An aspartate sits in a loop at the edge of this target, just ahead of a tyrosine that opens a helix. More acidic residues follow along that helix, with leucine and isoleucine among them, and a second loop nearby offers a lysine and a proline. A binder here must satisfy negative charge and cover greasy surface at once.

The target is a response regulator from Alphaproteobacteria, perhaps only one domain of it. Such proteins relay signals in bacteria by accepting a phosphate group.

Target sequence: MNILHLRNRRILVVEDDYLIAEDLRHDLEQAGAIVVGPVPSVDKALRLLDANPAIDAAVLDVNLNGERSFPVAERLEAKAIPFLFATGYDLEDIQAQWRHVPVVTKPLQIALVARLLEQGRPA

The binder is a small helical protein of 67 residues.

Starting binder sequence: MKKFKSLEEAEKELIKLAKKAYEEGSLYSGSSPLAKKVFRLFQQAKKQFGIEKWFRIYKKLSKIYKR

The predicted pose of the binder on its target:
């Protein structure tokens, strides 16, 4: 059994690639999560964060059409929302301030995503 | 749901359909019948060939539209 309970968790997804974004939405919804987004850009992600005070966690692509998603990460930390970075690179030049944030290489497996987001919950 | 005869068939069909959806401007809308078909076949490839081979197909598809 590979189901980790994401039931009713509101998960922000920030990903600029349609096929990857919809694949992740599909997997999260199959696990019972409520997907906020997906959105393809920093600007849209920040707007959703401001409009949705009940976001429980986030999955952030590091690169969004050549733009780094770090401004979204800053907003998530300010709101105490756990998140992880997704990347296409095994070694990623992520700023030192984010080294405590889980980084997962694509392709994303939903069981791992669920586990990492749960470990990041505030106690 | 279509079952691909081989990984090669899946690659060729997905590349063909994704290129058509991209050229029509429909791939990012997600609501067009063609974009939905591309996604359904993309998921079928995942079921049939597993996540690693599926992601290899994805990398070839992404070259169509991400350059």
């Amino acid at each position: 059994m590979n189901i980790l309970h994401l039931r009713n968790r509101r998960i922000l997804v920030v990903e600029d690639d349609y096929l990857i974004a919809e694949d992740l939405r599909h997997d999260l919804e199959q696990a019972g999560a409520i997907v906020v987004g997906p959105v393809p850009s920093v600007d849209k992600a920040l707007r959703l964060l401001d409009a949705n005070p009940a976001i429980d966690a986030a999955v952030l692509d590091v690169n969004l059409n050549g733009e780094r998603s770090f401004p979204v990460a800053e907003r998530l930390e300010a709101k105490a929302i756990p998140f992880l970075f997704a990347t296409g690179y095994d070694l990623e030049d992520i700023q030192a301030q984010w080294r405590h944030v889980p980084v997962v290489t694509k392709p994303l497996q939903i069981a791992l995503v669920a586990r990492l987001l749960e470990q990041g919950r505030p106690a | 749901m279509k079952k691909f005869k081989s990984l090669e068939e899946a690659e060729k069909e997905l590349i063909k359909l994704a290129k058509k959806a991209y050229e029509e401007g429909s791939l990012y809308s997600g609501s067009s019948p063609l974009a939905k078909k591309v996604f359904r076949l993309f998921q079928q490839a995942k079921k049939q060939f597993g996540i690693e081979k599926w992601f290899r197909i994805y990398k070839k598809l992404s070259k169509i539209y991400k350059r």

Every structure here, and every effect on binding, is computed rather than measured. Each design changes the parent sequence, meaning the best binder so far.

## Phe42Tyr

Phe42 lies on the binder's second helix, where its ring rests against the target's Leu19. The mutation keeps the ring and adds a hydroxyl. Predicted affinity falls sharply, and the parent sequence stays. The model gives no reliable placement for Tyr42, so its contacts are unknown. A likely reason is that the added polar group sits poorly against a greasy leucine.

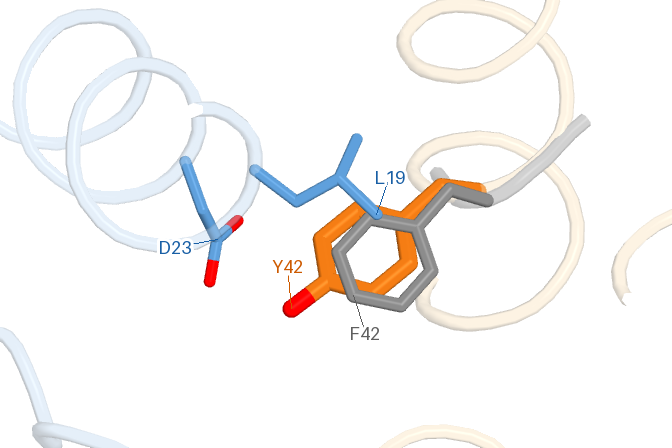
Close-up of Phe42Tyr, with the old side chain in gray, the new one in orange and the target's Leu19 and Asp23 in blue. Only one of the repeated predictions is pictured each time, with dashes for its possible hydrogen bonds; the text goes by what most predictions agree on, which may be fewer bonds.

## Lys66Phe

Lys66, in the loop after the binder's third helix, lies against the target's Asp17 and forms a salt bridge with it. Phenylalanine replaces that charge with a ring. The mutation is predicted to destabilize the complex, so Lys66 is kept. Phe66 still touches Asp17, and the binder's Gln43 gains a hydrogen bond to Asp23, but the salt bridge is gone. Losing a positive charge beside an aspartate probably explains the drop.

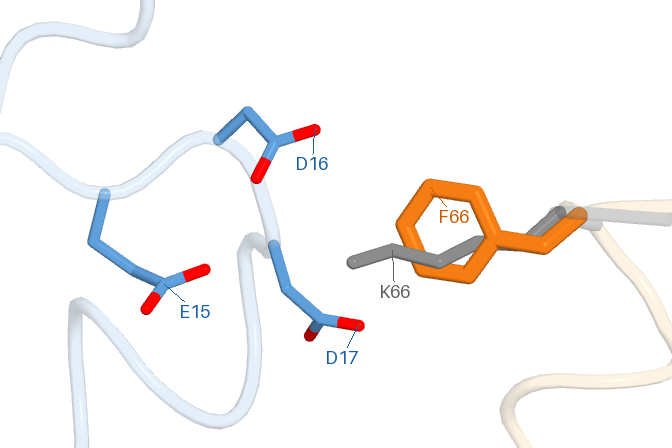
Close-up of Lys66Phe beside the target's Glu15, Asp16 and Asp17.

## Phe42Val/Tyr58Phe/Tyr65Thr

Phe42 covers Leu19. Tyr58 and Tyr65, both on the third helix, each hydrogen-bond to the target's Asp17 and lie against it, and Tyr58 also reaches Ile20. This design shrinks the first side chain, strips the hydroxyl from the second and replaces the third with a small polar residue. The complex is predicted to be strongly destabilized, and the parent sequence is unchanged. No trustworthy pose shows the new contacts. Phe58 cannot hydrogen-bond to Asp17 through its side chain, which may contribute, but the three mutations cannot be separated.

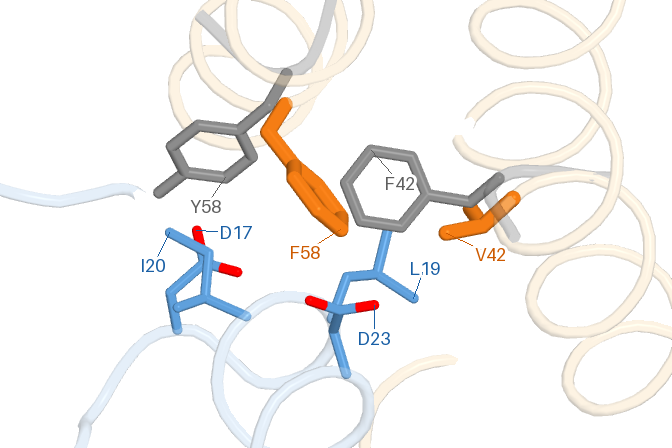
Close-up of Tyr58Phe and Phe42Val, with the target's Asp17, Leu19, Ile20 and Asp23.

## Lys46Glu/Tyr58Asp/Lys66Arg

Lys46, on the second helix, forms salt bridges with the target's Asp23 and Asp27. Tyr58 and Lys66 both engage Asp17. The mutations reverse the charge at 46, place an acid at 58 and keep a positive charge at 66. A large fall in predicted affinity follows, and none of the three is carried forward. The new side chains have no dependable placement. Two new acids facing an acidic surface would be expected to repel it, though the design does not show how much each costs.

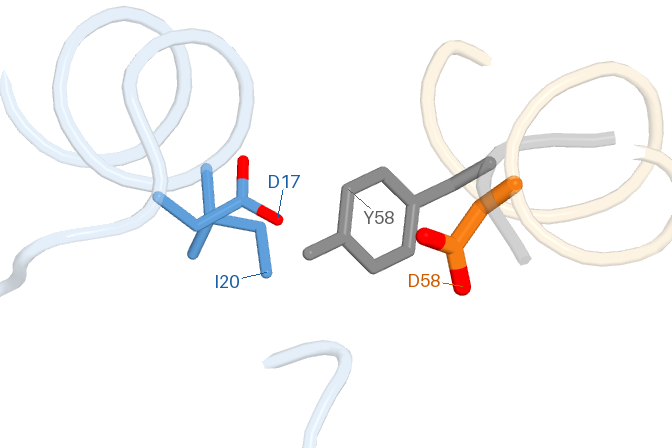
Close-up of Tyr58Asp, with the target's Asp17 and Ile20.

## Tyr58Leu

Here Tyr58, with its hydrogen bond to Asp17 and its contact with Ile20, is changed alone. Leucine is greasy and has no hydroxyl. Predicted affinity falls, plainly though not drastically, and tyrosine remains in the parent sequence. Leu58 turns to the target's Leu19 instead, and the neighboring Tyr65 loses its own contact and hydrogen bond with Asp17. The likely reason is that leucine offers the aspartate no polar partner.

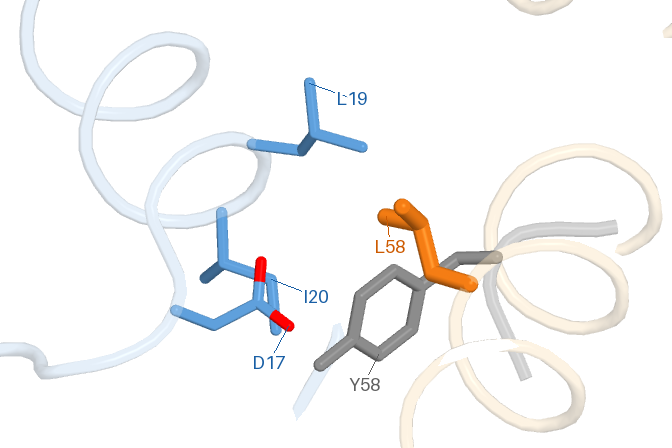
Close-up of Tyr58Leu, with the target's Asp17, Leu19 and Ile20.

## Tyr28Leu/Phe55Val/Tyr58Gln

Tyr28, in a loop, only grazes Asp16 and Tyr18 of the target. Phe55, on the third helix, covers Lys106 and Pro107, while Tyr58 serves Asp17 and Ile20. The complex is predicted to be much less stable with all three replaced, so the parent sequence holds. Yet Gln58 keeps a hydrogen bond to Asp17 and touches Ile20. Leu28 settles against Tyr18, Phe39 gains His26 and Leu61 gains Leu19. Val55 reaches Pro107 but not Lys106. That smaller side chain may leave part of the surface uncovered, although the mutations came together.

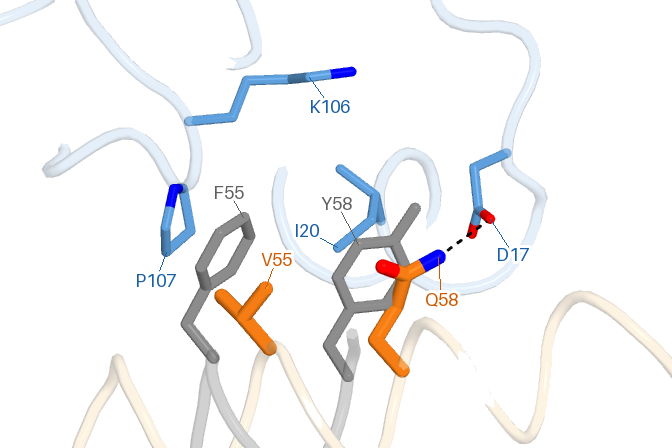
Close-up of Tyr58Gln and Phe55Val, with the target's Asp17, Ile20, Lys106 and Pro107.

## Lys46Asn/Trp54Arg/Leu61Val

Lys46 holds its salt bridges with Asp23 and Asp27. Trp54 lies against Asp23, and Leu61 makes slight contact with Leu19; both are on the third helix. Together the mutations lower predicted affinity, and the parent sequence stands. Arg54 forms a salt bridge with Asp23, and Val61 rests on Leu19. Tyr28 gains a hydrogen bond to the backbone of Asp16 and a contact with Tyr18, to which the backbone of Ala35 also hydrogen-bonds. Against this, Asn46 has no lasting contact, Ile51 leaves Pro107 and Tyr58 leaves Asp17. Losing the charge at 46 may matter, but the design does not isolate it.

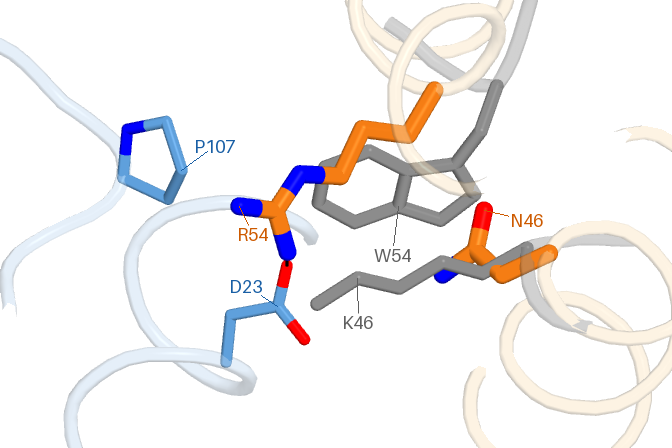
Close-up of Trp54Arg and Lys46Asn, with the old binder laid onto the new pose beside the target's Asp23 and Pro107.

## Tyr28Met/Val38Leu/Trp54Tyr

Tyr28 grazes Asp16 and Tyr18, Val38 on the second helix covers Leu19, and Trp54 lies against Asp23. The mutations are predicted to destabilize the complex severely, and the parent sequence keeps all three original residues. The modelled contacts do not explain this. Met28 touches the same residues as before, Leu38 still covers Leu19, and Tyr54 hydrogen-bonds to Asp23. Gln43 also gains a hydrogen bond to Asp23, and Leu61 closes on Leu19.

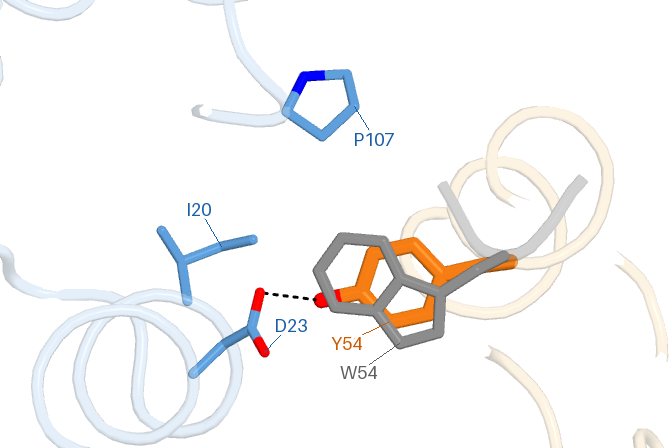
Close-up of Trp54Tyr, with the target's Ile20, Asp23 and Pro107.

## Phe55Trp

Phe55 covers the target's Lys106 and Pro107. Tryptophan keeps the aromatic character and adds size. Predicted affinity rises, and Trp55 enters the parent sequence. The new side chain holds both earlier contacts and extends to Ile20, which Phe42 now touches as well. The larger aromatic surface probably helps by covering more of the target.

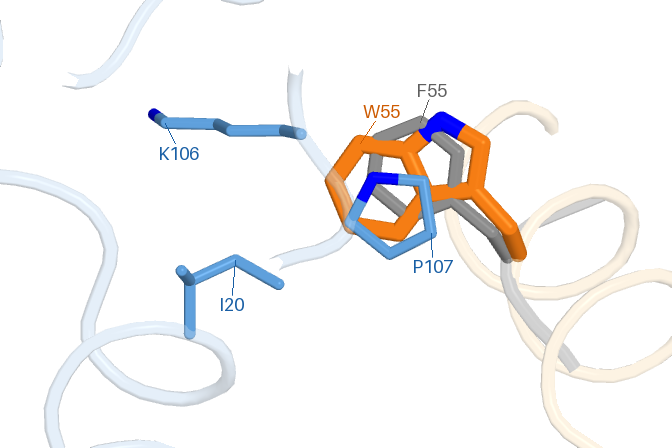
Close-up of Phe55Trp, with the target's Ile20, Lys106 and Pro107.

## Phe42Ile/Lys46Ile/Tyr65Arg

In the new parent sequence, Phe42 touches Leu19 and Ile20, Lys46 pairs with Asp23 and Asp27, and Tyr65 hydrogen-bonds to Asp17. This design puts isoleucine at the first two positions and arginine at the third. It is predicted to destabilize the complex strongly, so Trp55 remains the only mutation carried. The new side chains cannot be placed with confidence. Isoleucine at 46 cannot form a salt bridge, a plausible part of the loss, but the separate effects are hidden.

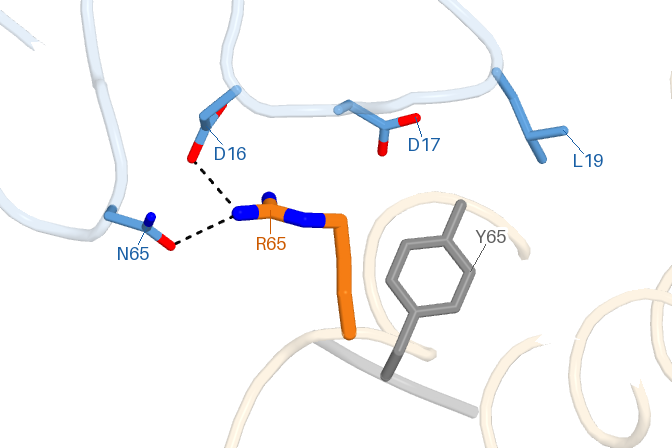
Close-up of Tyr65Arg, with the target's Asp16, Asp17, Leu19 and Asn65.

## Lys36Met/Ile51Val/Leu61Arg

Lys36, on the second helix, brushes Tyr18. Ile51, on the third, covers Pro107 and Gln109, and Leu61 lightly touches Leu19. With these mutations predicted affinity drops steeply, and the parent sequence does not change. Met36 still only brushes Tyr18, and Val51 keeps Pro107 but loses Gln109. Arg61 rests on Leu19 and gains a salt bridge with Asp17, while Tyr58 gains Leu19. However, Tyr65 loses its contact and hydrogen bond with Asp17, and Phe42 loses Ile20. The new salt bridge may not repay those losses.

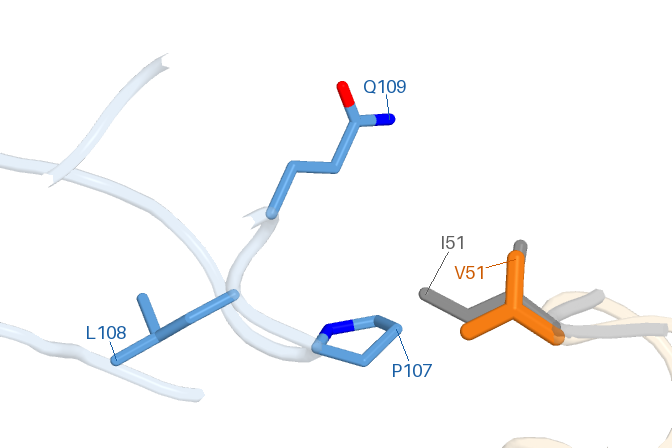
Close-up of Ile51Val, with the target's Pro107, Leu108 and Gln109.

## Leu61Thr

Leu61 is now changed alone, from a greasy side chain lightly touching Leu19 to a smaller, more polar one. The complex is predicted to be less stable, and leucine stays. Thr61 makes a similarly light contact. Elsewhere, Ala35 gains Tyr18, Phe39 trades Leu19 for His26, and Phe42 leaves Ile20. Threonine is probably a poorer neighbor for a leucine, though the direct contact hardly changes.

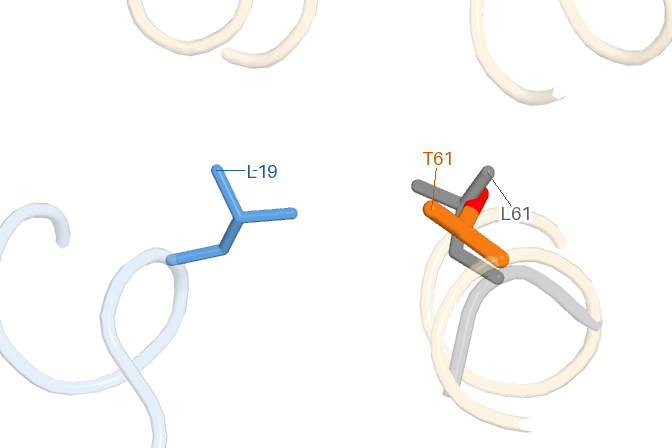
Close-up of Leu61Thr, with the target's Leu19.

## Lys46Tyr

Lys46 lies against Asp23 and forms salt bridges with Asp23 and Asp27. Tyrosine is large and can hydrogen-bond, but is neutral. This single mutation causes a large fall in predicted affinity, and Lys46 is retained. The model finds no dependable position for Tyr46. The loss fits the removal of a positive charge that faces two aspartates.

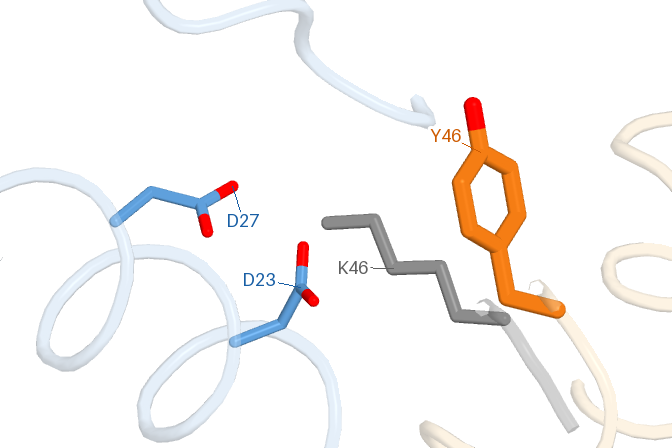
Close-up of Lys46Tyr, with the target's Asp23 and Asp27.

## Tyr28Lys/Phe39Met/Gln43Glu

Tyr28 grazes Asp16 and Tyr18. Phe39, on the second helix, spans Tyr18, Leu19, Glu22 and Asp23, and Gln43 lightly touches Asp23 and His26. Predicted affinity is essentially unchanged, and the parent sequence is kept. Met39 reaches all the residues Phe39 did, while Lys28 only brushes Tyr18. Leu61 gains Leu19, but Val38 loses it and Phe42 loses Ile20. Glu43 sits against Asp23, where like charges should repel; any such cost may be offset within the set.

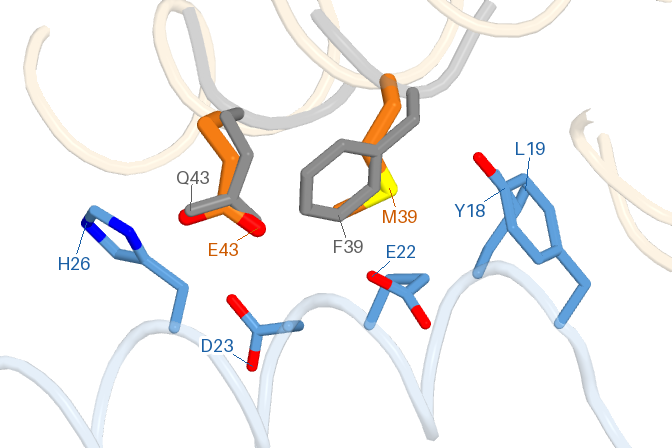
Close-up of Phe39Met and Gln43Glu, with the target's Tyr18, Leu19, Glu22, Asp23 and His26.

## Gly30Phe/Ile51Met/Trp55Met

Gly30, in a loop, barely meets Tyr18. Ile51 covers Pro107 and Gln109, and Trp55 spans Ile20, Lys106 and Pro107. The three mutations are predicted to destabilize the complex greatly, leaving the parent sequence as it was. Phe30 gains Tyr18 and Glu22, and Leu61 and Tyr65 gain Leu19. But Met51 and Met55 keep only Pro107, Val38 and Phe39 lose Leu19, and Phe42 loses Ile20. Losing the broad aromatic surface at 55 is a plausible contributor, not an isolated cause.

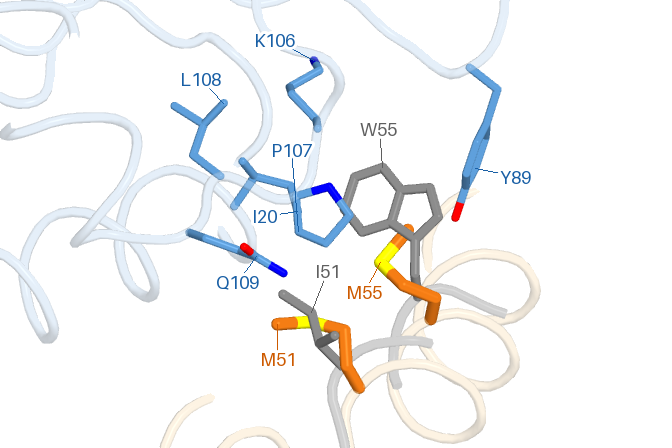
Close-up of Trp55Met and Ile51Met, with the target's Ile20, Tyr89, Lys106, Pro107, Leu108 and Gln109.

## Tyr28Asn/Lys36Gln/Phe39Asn

Tyr28 and Lys36 make only slight contacts, with Tyr18 between them and Asp16 near Tyr28. Phe39 spans Tyr18, Leu19, Glu22 and Asp23. All three become polar and uncharged. The set is predicted to stabilize the complex, and all three mutations join Trp55 in the parent sequence. Asn28 and Gln36 still brush Tyr18, and Asn39 keeps Tyr18 and Glu22 but loses Leu19 and Asp23. Phe42 also leaves Ile20. Fewer contacts do not explain a gain; perhaps polar side chains suit this partly charged edge better. Credit belongs to the set.

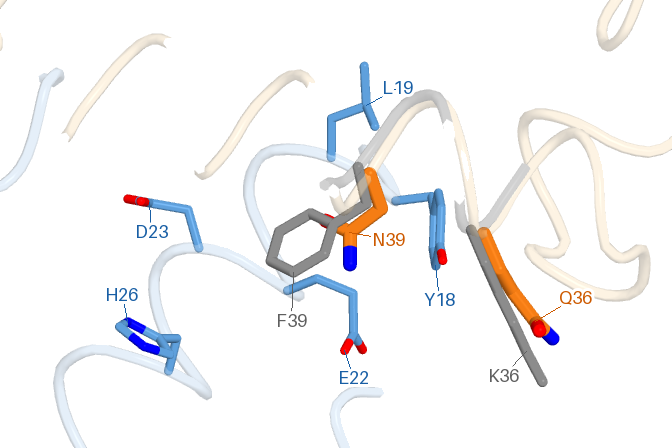
Close-up of Phe39Asn and Lys36Gln, with the target's Tyr18, Leu19, Glu22, Asp23 and His26.

## Ser62Arg

Ser62, on the third helix, has no lasting contact with the target. Arginine is longer and positively charged. Predicted affinity holds level, and serine stays in the parent sequence. Arg62 just reaches Tyr89, and Phe42 regains Ile20. The new contact is probably too slight to matter.

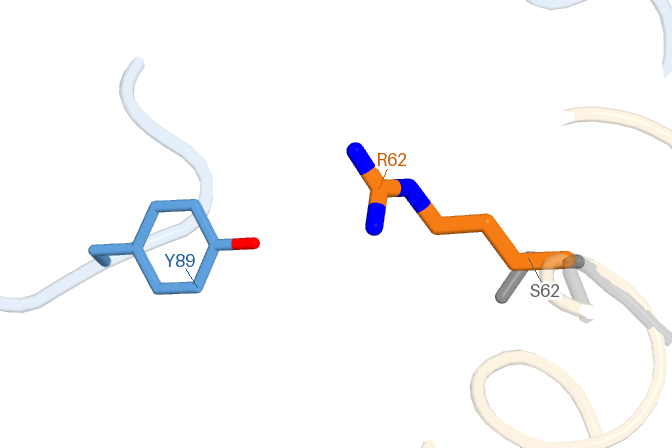
Close-up of Ser62Arg, with the target's Tyr89.

## The best design and what the target wants

The best design overall carries Phe55Trp and Tyr28Asn/Lys36Gln/Phe39Asn, and its predicted affinity is higher than that of the starting binder.

Best binder sequence: MKKFKSLEEAEKELIKLAKKAYEEGSLNSGSSPLAQKVNRLFQQAKKQFGIEKWWRIYKKLSKIYKR

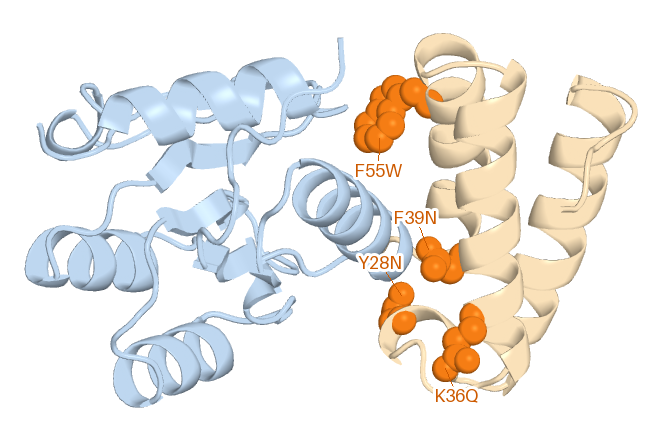
The whole final complex, with the target in pale blue, the binder in pale orange and the side chains that differ from the start as orange spheres.

The predictions favor a binder that meets this target's acids with positive charge or hydrogen bonds and its greasy patches with well-fitted bulk. Position 46 wants lysine, facing Asp23 and Asp27: the neutral tyrosine fails there alone, and every design with another replacement also loses affinity. Lysine at 66 suits Asp17 better than phenylalanine; arginine there was tried only alongside other mutations.

Position 58 favors tyrosine, which combines a hydrogen bond to Asp17 with contact to Ile20. Leucine is worse alone, and glutamine's hydrogen bond does not rescue its set. Tyr65 appears to support the same aspartate, but was never tested alone.

Position 42 wants phenylalanine against Leu19; even one added hydroxyl is costly in the model. Position 55 favors tryptophan across Ile20, Lys106 and Pro107, and the sets that put valine or methionine there do poorly. Leucine at 61 is preferred to threonine. Ile51, Val38 and Trp54 are sensible to keep, with less certainty, because their replacements always came in company.

The edge near Tyr18 and Glu22 is more forgiving. Polar residues at 28, 36 and 39 are favored as a set, without showing which matters most. Above all, avoid giving up the positive charge at 46, placing acids against the aspartates, or trading a fitted aromatic for a smaller side chain. A new contact alone does not promise a predicted gain.